# Editing a minibinder against a HutD family protein

The target is a HutD family protein from unclassified Caballeronia.

Target sequence: MNLALIRGDALVASPWKNGGGITREVAAQAQAWRASVADIDRPGPFSRFDGIDRVLVLLDGAGLVLGEQVVGQALELARFAGETPIDAQLTDGPVRVFNLMTQRDAARASVDIWHAPGTRVVRGDTVLLHCARGTLDVRVGETHISLTKMDTLRIEDARAIEVGMQGDGALLCASLETQVRS

Starting binder: MTVEEIIKRFRRYLFMLQVQADQASPELERYRKAFNRAIKENDVEEMRRLYEEIKRKYEELNA

Backbone model:
């Protein structure tokens, strides 16, 4: 098991060519999955990603409309196929979203929201604990890590690892399993 | 290389280019549409040609 702290203030902002937003890559595993945070300032079409499954979580803002799905409450999530044609609309002003994309034939992901305080057991080839709200003290074994909004803790080879969380806020928990060679 | 491997590798290279563009790209959407048409028409020669093109484009941007 290996831990890496990915600080929000170290994420590289990549402005969209059309000027309608900014993306910051949080973490990735080549040919398997990619996690990012996007600021979406204007409505517009999403790229269509064949063979990709997506999870999108509203981190900030009033909400967005993704075809027939509405994401209107904080930390609400939408799941959809990357092939889905979406011309995203904004409910009221800019939003910030967490975006997880997985190659359907190479990875599986589960995503949920975990509100402080508490303890849980995490499992996965990779687990991402993204601080979506507030400030949290996260314990993994004897290691204590302070997370503020936009920070992410990356855990590799989580073999039923106990994680404790104190403070006031929430983690977005993504558990990734890769389907490498049989 | 089997047809299934060509499809998987094309989609992976296209995906990597799409995420580097960070938004909808008309050029990349044209590649996606052309490859899906080649699949529908069972045009393996065209699939292979498009795969080699997308691979080269990725290698050029990441060299």
């Amino acid at each position: 098991m290996n831990l890496a702290l990915i600080r929000g203030d170290a994420l590289v902002a990549s402005p969209w060519k059309n000027g309608g937003g900014i993306t910051r890559e949080v973490a990735a595993q080549a040919q398997a999955w990619r996690a990012s945070v996007a600021d979406i300032d204007r409505p517009g079409p999403f790229s269509r990603f064949d063979g990709i499954d997506r999870v999108l979580v509203l981190l900030d803002g009033a909400g967005l409309v993704l075809g027939e799905q509405v994401v209107g409450q904080a930390l609400e999530l939408a799941r959809f196929a990357g092939e889905t044609p979406i011309d995203a609309q904004l409910t009221d002003g800019p939003v910030r979203v967490f975006n997880l994309m997985t190659q359907r034939d190479a990875a599986r992901a589960s995503v949920d929201i975990w509100h402080a305080p508490g303890t849980r057991v995490v499992r996965g080839d990779t687990v991402l604990l993204h601080c979506a709200r507030g400030t949290l003290d996260v314990r993994v074994g004897e290691t204590h890590i302070s997370l503020t909004k936009m920070d992410t803790l990356r855990i590799e080879d989580a073999r039923a690892i106990e994680v404790g969380m104190q403070g006031d806020g929430a983690l977005l928990c993504a558990s990734l399993e890769t389907q490498v060679r049989s | 290389m089997t047809v299934e491997e060509i499809i998987k590798r094309f989609r992976r290279y296209l995906f990597m280019l799409q995420v580097q563009a960070d938004q909808a790209s008309p050029e990349l959407e044209r590649y996606r549409k052309a490859f899906n048409r080649a699949i529908k028409e069972n045009d393996v020669e065209e699939m292979r040609r498009l795969y080699e093109e997308i691979k080269r484009k990725y290698e050029e941007l990441n060299a």

Nothing here is measured in the lab: structures and binding effects alike are computational predictions.

1. Claim: the F15L+Q18K variant and the baseline, our starting binder, bind the target about equally. True or false? Prediction: false; the variant binds far worse and cannot be placed reliably. In the baseline's first helix, F15 rests against target F49, I52 and M101, while Q18 hydrogen-bonds to the backbone of target R48. Leucine may underfill that greasy patch, and lysine brings positive charge near an arginine. Either could be responsible.

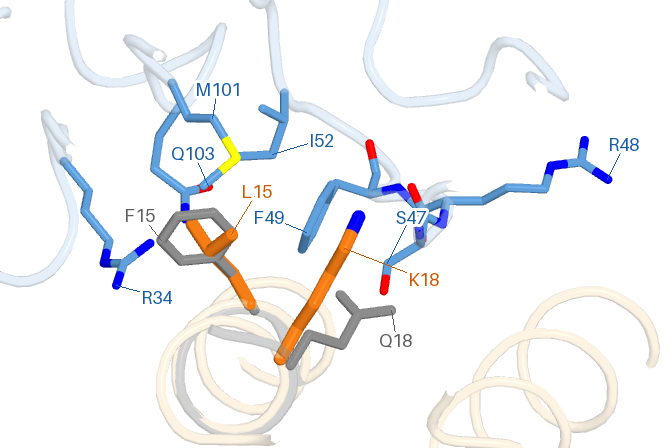
F15L+Q18K laid onto the baseline pose near target R48, F49, I52 and M101, with old side chains gray, new ones orange and target residues blue. Only one of the repeated predictions is pictured each time, with dashes for its possible hydrogen bonds; the description keeps to bonds found in a majority of the models.

2. Can F15Y+Q18L out-bind the baseline? Prediction: no, it falls far short. No dependable pose emerges. Tyrosine keeps the ring but adds a hydroxyl to a hydrophobic contact, and leucine cannot make Q18's side-chain hydrogen bond.

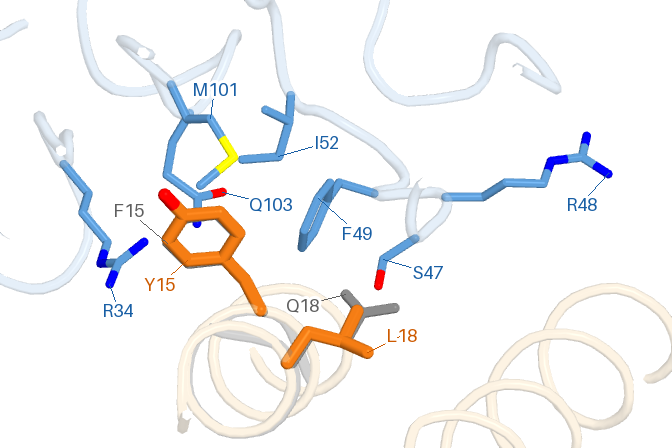
F15Y+Q18L on the baseline pose, beside target R48, F49 and M101.

3. Does R12H+F15Q+D22N+R32Y reduce binding? Prediction: yes, sharply, leaving the placement uncertain. The edits remove F15's ring and the arginines behind salt bridges from R12 to target D105 and from R32, in the second helix, to target D50. Loop residue D22 only grazes the target, so the other losses seem likelier causes.

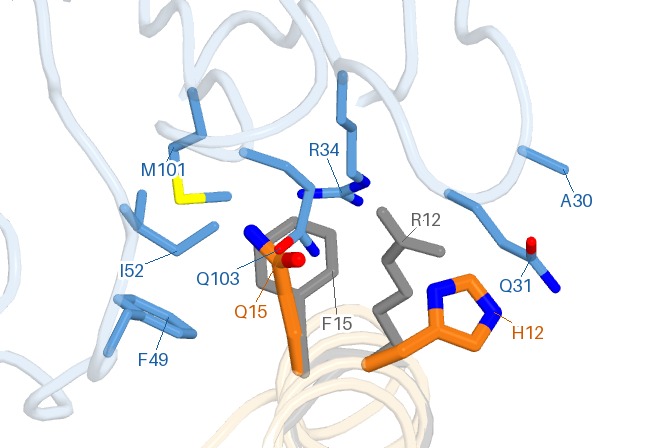
F15Q and R12H on the baseline pose, near target Q31, F49 and I52.

4. How would you describe the impact of Q20K on binding? Prediction: positive, most likely. Neither side chain at this loop position holds a steady target contact. Elsewhere, F15 gains contact with target R34 and D22 hydrogen-bonds to the backbone of target K17, while R12 loses its salt bridge. The benefit may be indirect, through how the loop settles. This variant becomes the baseline.

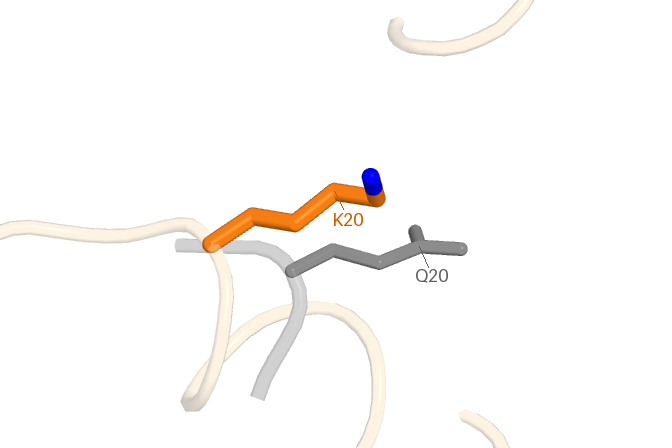
Q20K, with no target residue close enough to draw.

5. Claim: V19G+D22Q+A24G+R32Y binds about as well as the baseline. True or false? Prediction: false; it binds much worse, with no trustworthy pose. The glycines strip away side chains where V19 meets target R34 and F49 and A24 meets target P45, and may loosen the backbone. D22's hydrogen bond and R32's salt bridge are also at stake.

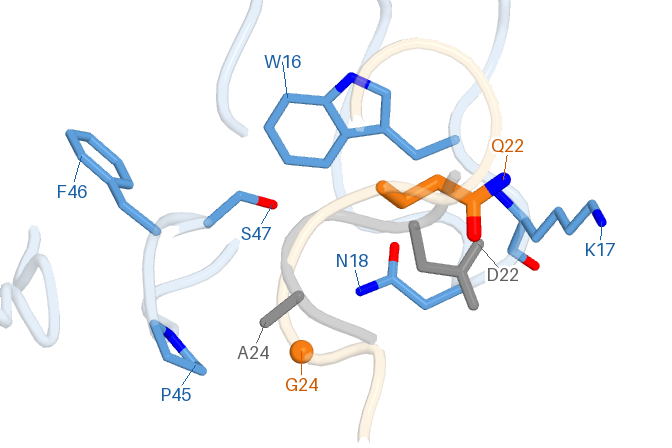
D22Q and A24G on the baseline pose, near target W16, K17 and P45.

6. Can R12F+Q23V+A24Q+N36L out-bind the baseline? Prediction: no, it falls well short, and its position is unresolved. Leucine cannot reproduce the hydrogen bond from N36, in the second helix, to target D50. Valine shortens Q23's reach toward target W16 and G44, and glutamine may crowd target P45. The effects cannot be separated.

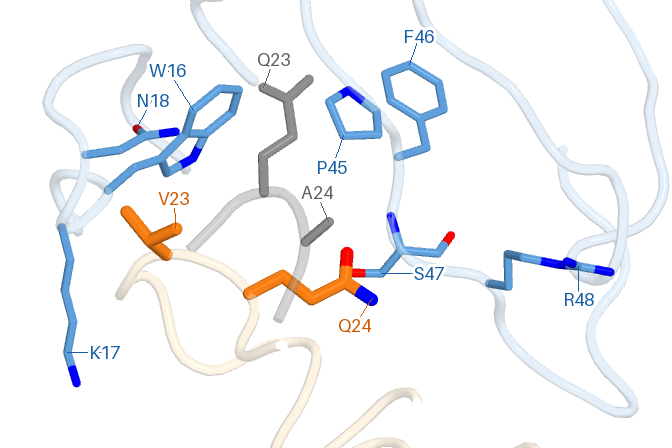
Q23V and A24Q on the baseline pose, beside target W16, P45 and S47.

7. Does V19A+R32F reduce binding? Prediction: yes, severely. The variant has no convincing pose. Alanine offers target R34 and F49 less surface than valine, and phenylalanine cannot pair with the negative charge of target D50.

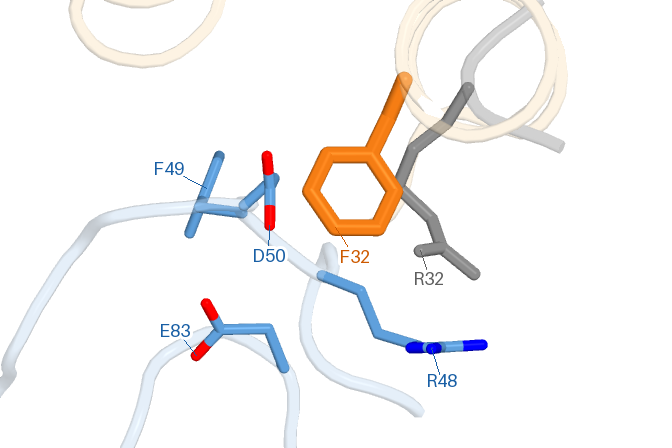
R32F near target R48, F49 and D50.

8. What is the impact of R12W on binding? Prediction: negligible, most likely. Arginine at this first-helix position touches target Q31; tryptophan also reaches target A30 and Q103. The wider contact brings no evident benefit, suggesting a tolerant edge of the interface. The baseline keeps R12.

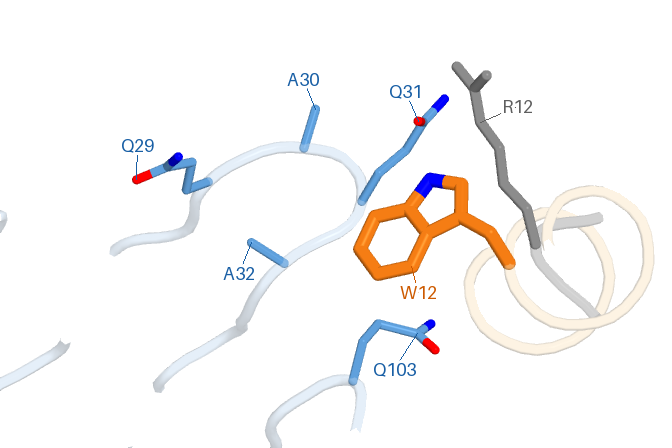
R12W beside target A30, Q31 and Q103.

9. Claim: A21Q+N42G and the baseline bind about equally. True or false? Prediction: false; the variant binds better. A21 has no lasting target contact, whereas Q21 lies against target W16 and N18 and hydrogen-bonds to the backbone of target K17 and N18. Its own backbone bonds to target S47, and D22 trades its K17 bond for bonds to target T23 and S47. Position 42 stays off the interface, so glutamine is the likelier contributor. Both edits join the baseline.

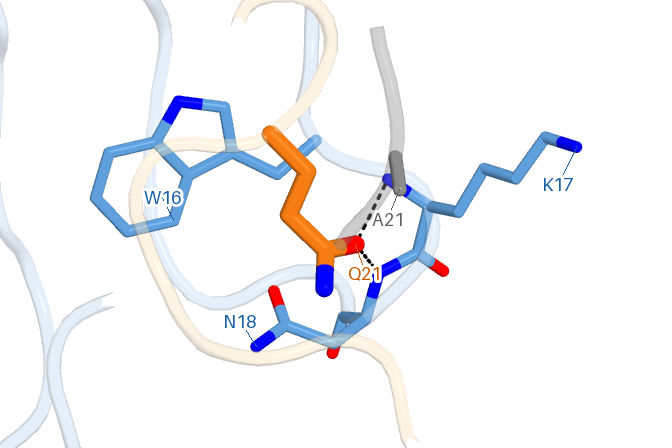
A21Q beside target W16, K17 and N18.

10. Can R32A out-bind the baseline? Prediction: no, it falls far short and loses any reliable pose. R32 lies against target R48 and forms a salt bridge with target D50. Alanine relieves the like-charge pairing with R48 but gives up both contacts. This lone edit suggests that arginine earns its place, and may partly explain the earlier R32Y and R32F results.

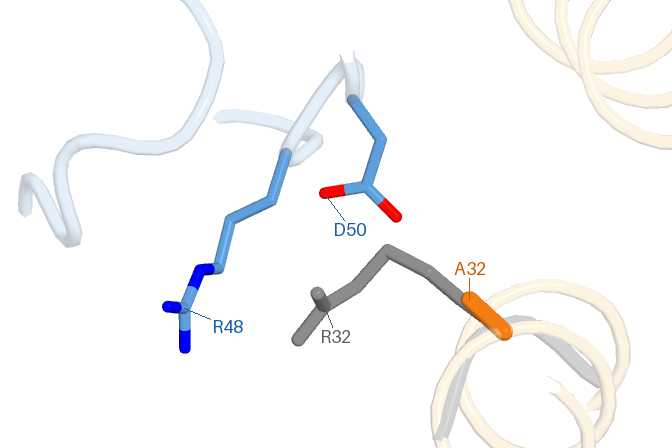
R32A on the baseline pose, near target R48 and D50.

11. Does Q21F+D22F+Q23D+E29Q reduce binding? Prediction: yes, greatly, with no clear docking position. The phenylalanines cannot supply Q21's hydrogen bonds to the target backbone or D22's to target T23. Aspartate may be too short to follow Q23 to target N18 and the backbone of target R42. E29 only brushes target R48, making the loop edits the stronger suspects.

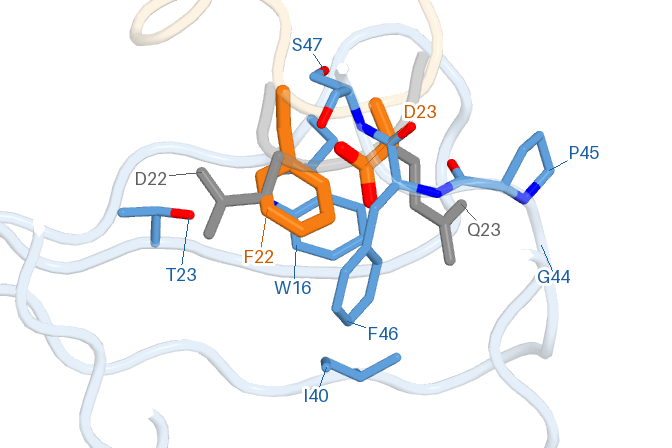
Q23D and D22F on the baseline pose, near target W16, T23 and S47.

12. How would you describe the impact of D22E+S25Q+K33Q+R37K? Prediction: positive, most likely. Glutamate, one carbon longer than aspartate, exchanges the bond to target T23 for a salt bridge with target R54, a hydrogen bond to target N99 and contact with target A38. V19 now meets target M101 and K20's backbone bonds to T23, though Q21 lets go of target N18. Q25 only skims the target and positions 33 and 37 stay clear, so E22's reach is a plausible, unisolated explanation. All four edits carry forward.

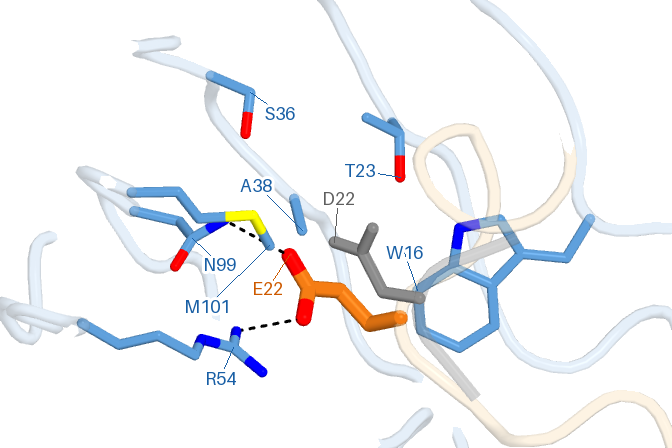
D22E among target W16, A38, R54 and N99.

13. Claim: F15Y+Q18W+V19L+L61E binds about as well as the baseline. True or false? Prediction: false; it binds far worse. Y15 keeps the hydrophobic patch but loses target R34, W18 touches target S47 and F49 without Q18's hydrogen bond, and L19 loses target M101. Q21's backbone bond to S47 also disappears, as does a glancing contact from L61 in the third helix. The bulkier side chains may disturb a close fit.

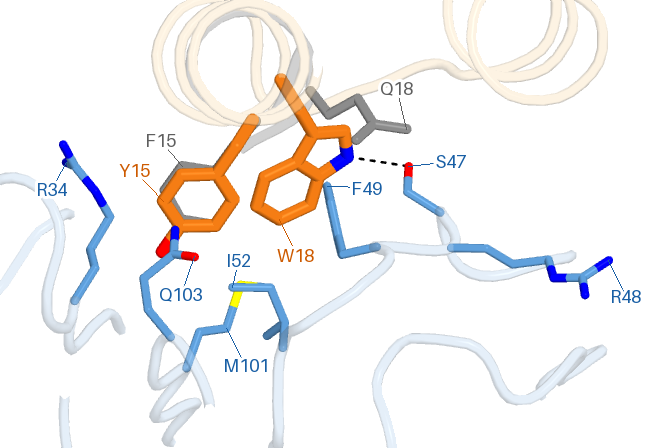
F15Y and Q18W beside target R34, S47, F49 and M101.

14. Can R12N+K20E out-bind the baseline? Prediction: no, it falls far short and cannot be docked with confidence. R12 touches target Q31, while K20 now rests on target S14 and bonds through its backbone to target T23. Since position 12 accepts tryptophan, the charge reversal at 20 is a suspect, but the contacts do not settle it.

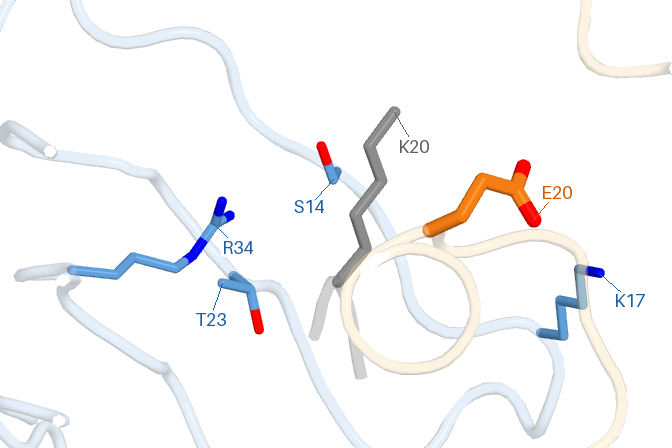
K20E on the baseline pose, near target S14, K17 and T23.

15. Does Q21I reduce binding? Prediction: yes, by a wide margin. Isoleucine still touches target W16 and lies against target K17, but the hydrogen bonds to K17's backbone and target S47 vanish. Hydrophobic contact apparently cannot replace glutamine's polar fit.

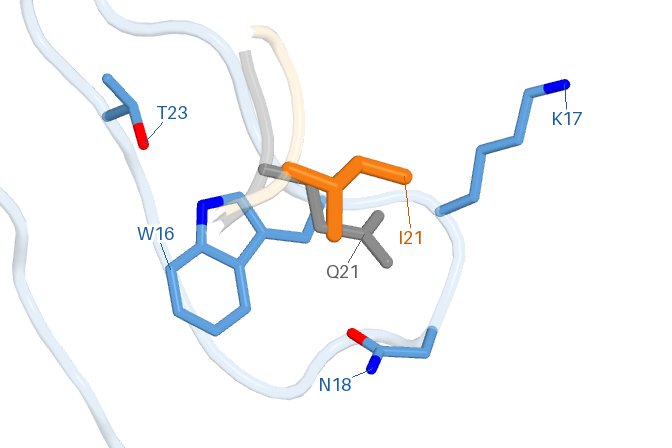
Q21I beside target W16, K17 and N18.

16. What is the impact of V19G+A24W? Prediction: strongly negative, most likely, with no credible pose. Glycine removes the side chain that meets target R34 and M101. A24 sits against target P45, bonding backbone to backbone, so there may be little room for tryptophan.

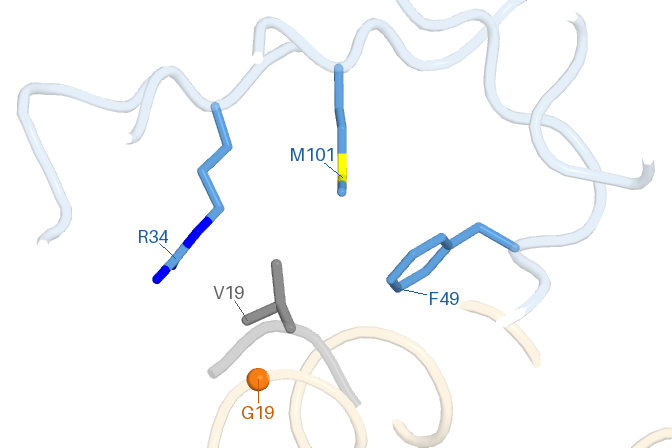
V19G on the baseline pose, near target R34, F49 and M101.

The best design is variant 12, carrying Q20K+A21Q+D22E+S25Q+K33Q+R37K+N42G. It is predicted to bind far better than the starting binder, with a confidently modelled interface.

Final binder: MTVEEIIKRFRRYLFMLQVKQEQAQPELERYRQAFNKAIKEGDVEEMRRLYEEIKRKYEELNA

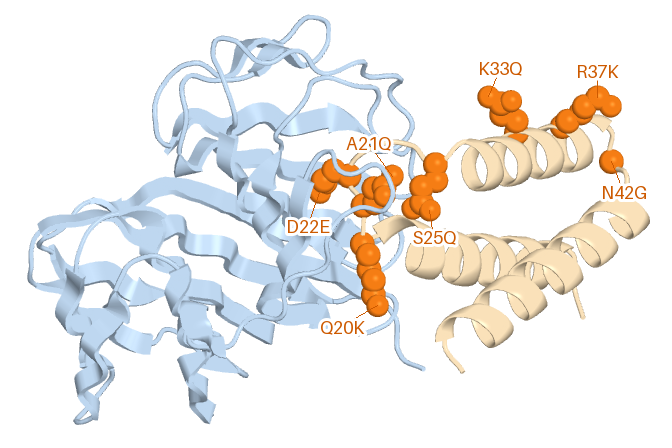
The final complex, with the target pale blue, the binder pale orange and side chains that differ from the start as orange spheres.

## What the predictions favor

On the binder's first helix, the predictions favor phenylalanine at 15 against target F49, I52 and M101, valine at 19 beside it, and glutamine at 18 for the backbone of target R48. These positions change only alongside others, so their individual weights remain uncertain.

In the binder's loop, they favor K20 and a polar run around target W16 and S47: Q21 for the backbone of target K17, E22 long enough to reach target R54 and N99, and Q23 for target N18. A small A24 follows against target P45. On the second helix, they favor positively charged R32 and hydrogen-bonding N36 facing target D50.

They argue against trading these polar side chains for hydrophobic ones, especially at 21, against removing arginine at 32, and, less directly, against resizing 15, 19 or 24. Extra bulk at 12 is tolerated but brings no predicted gain.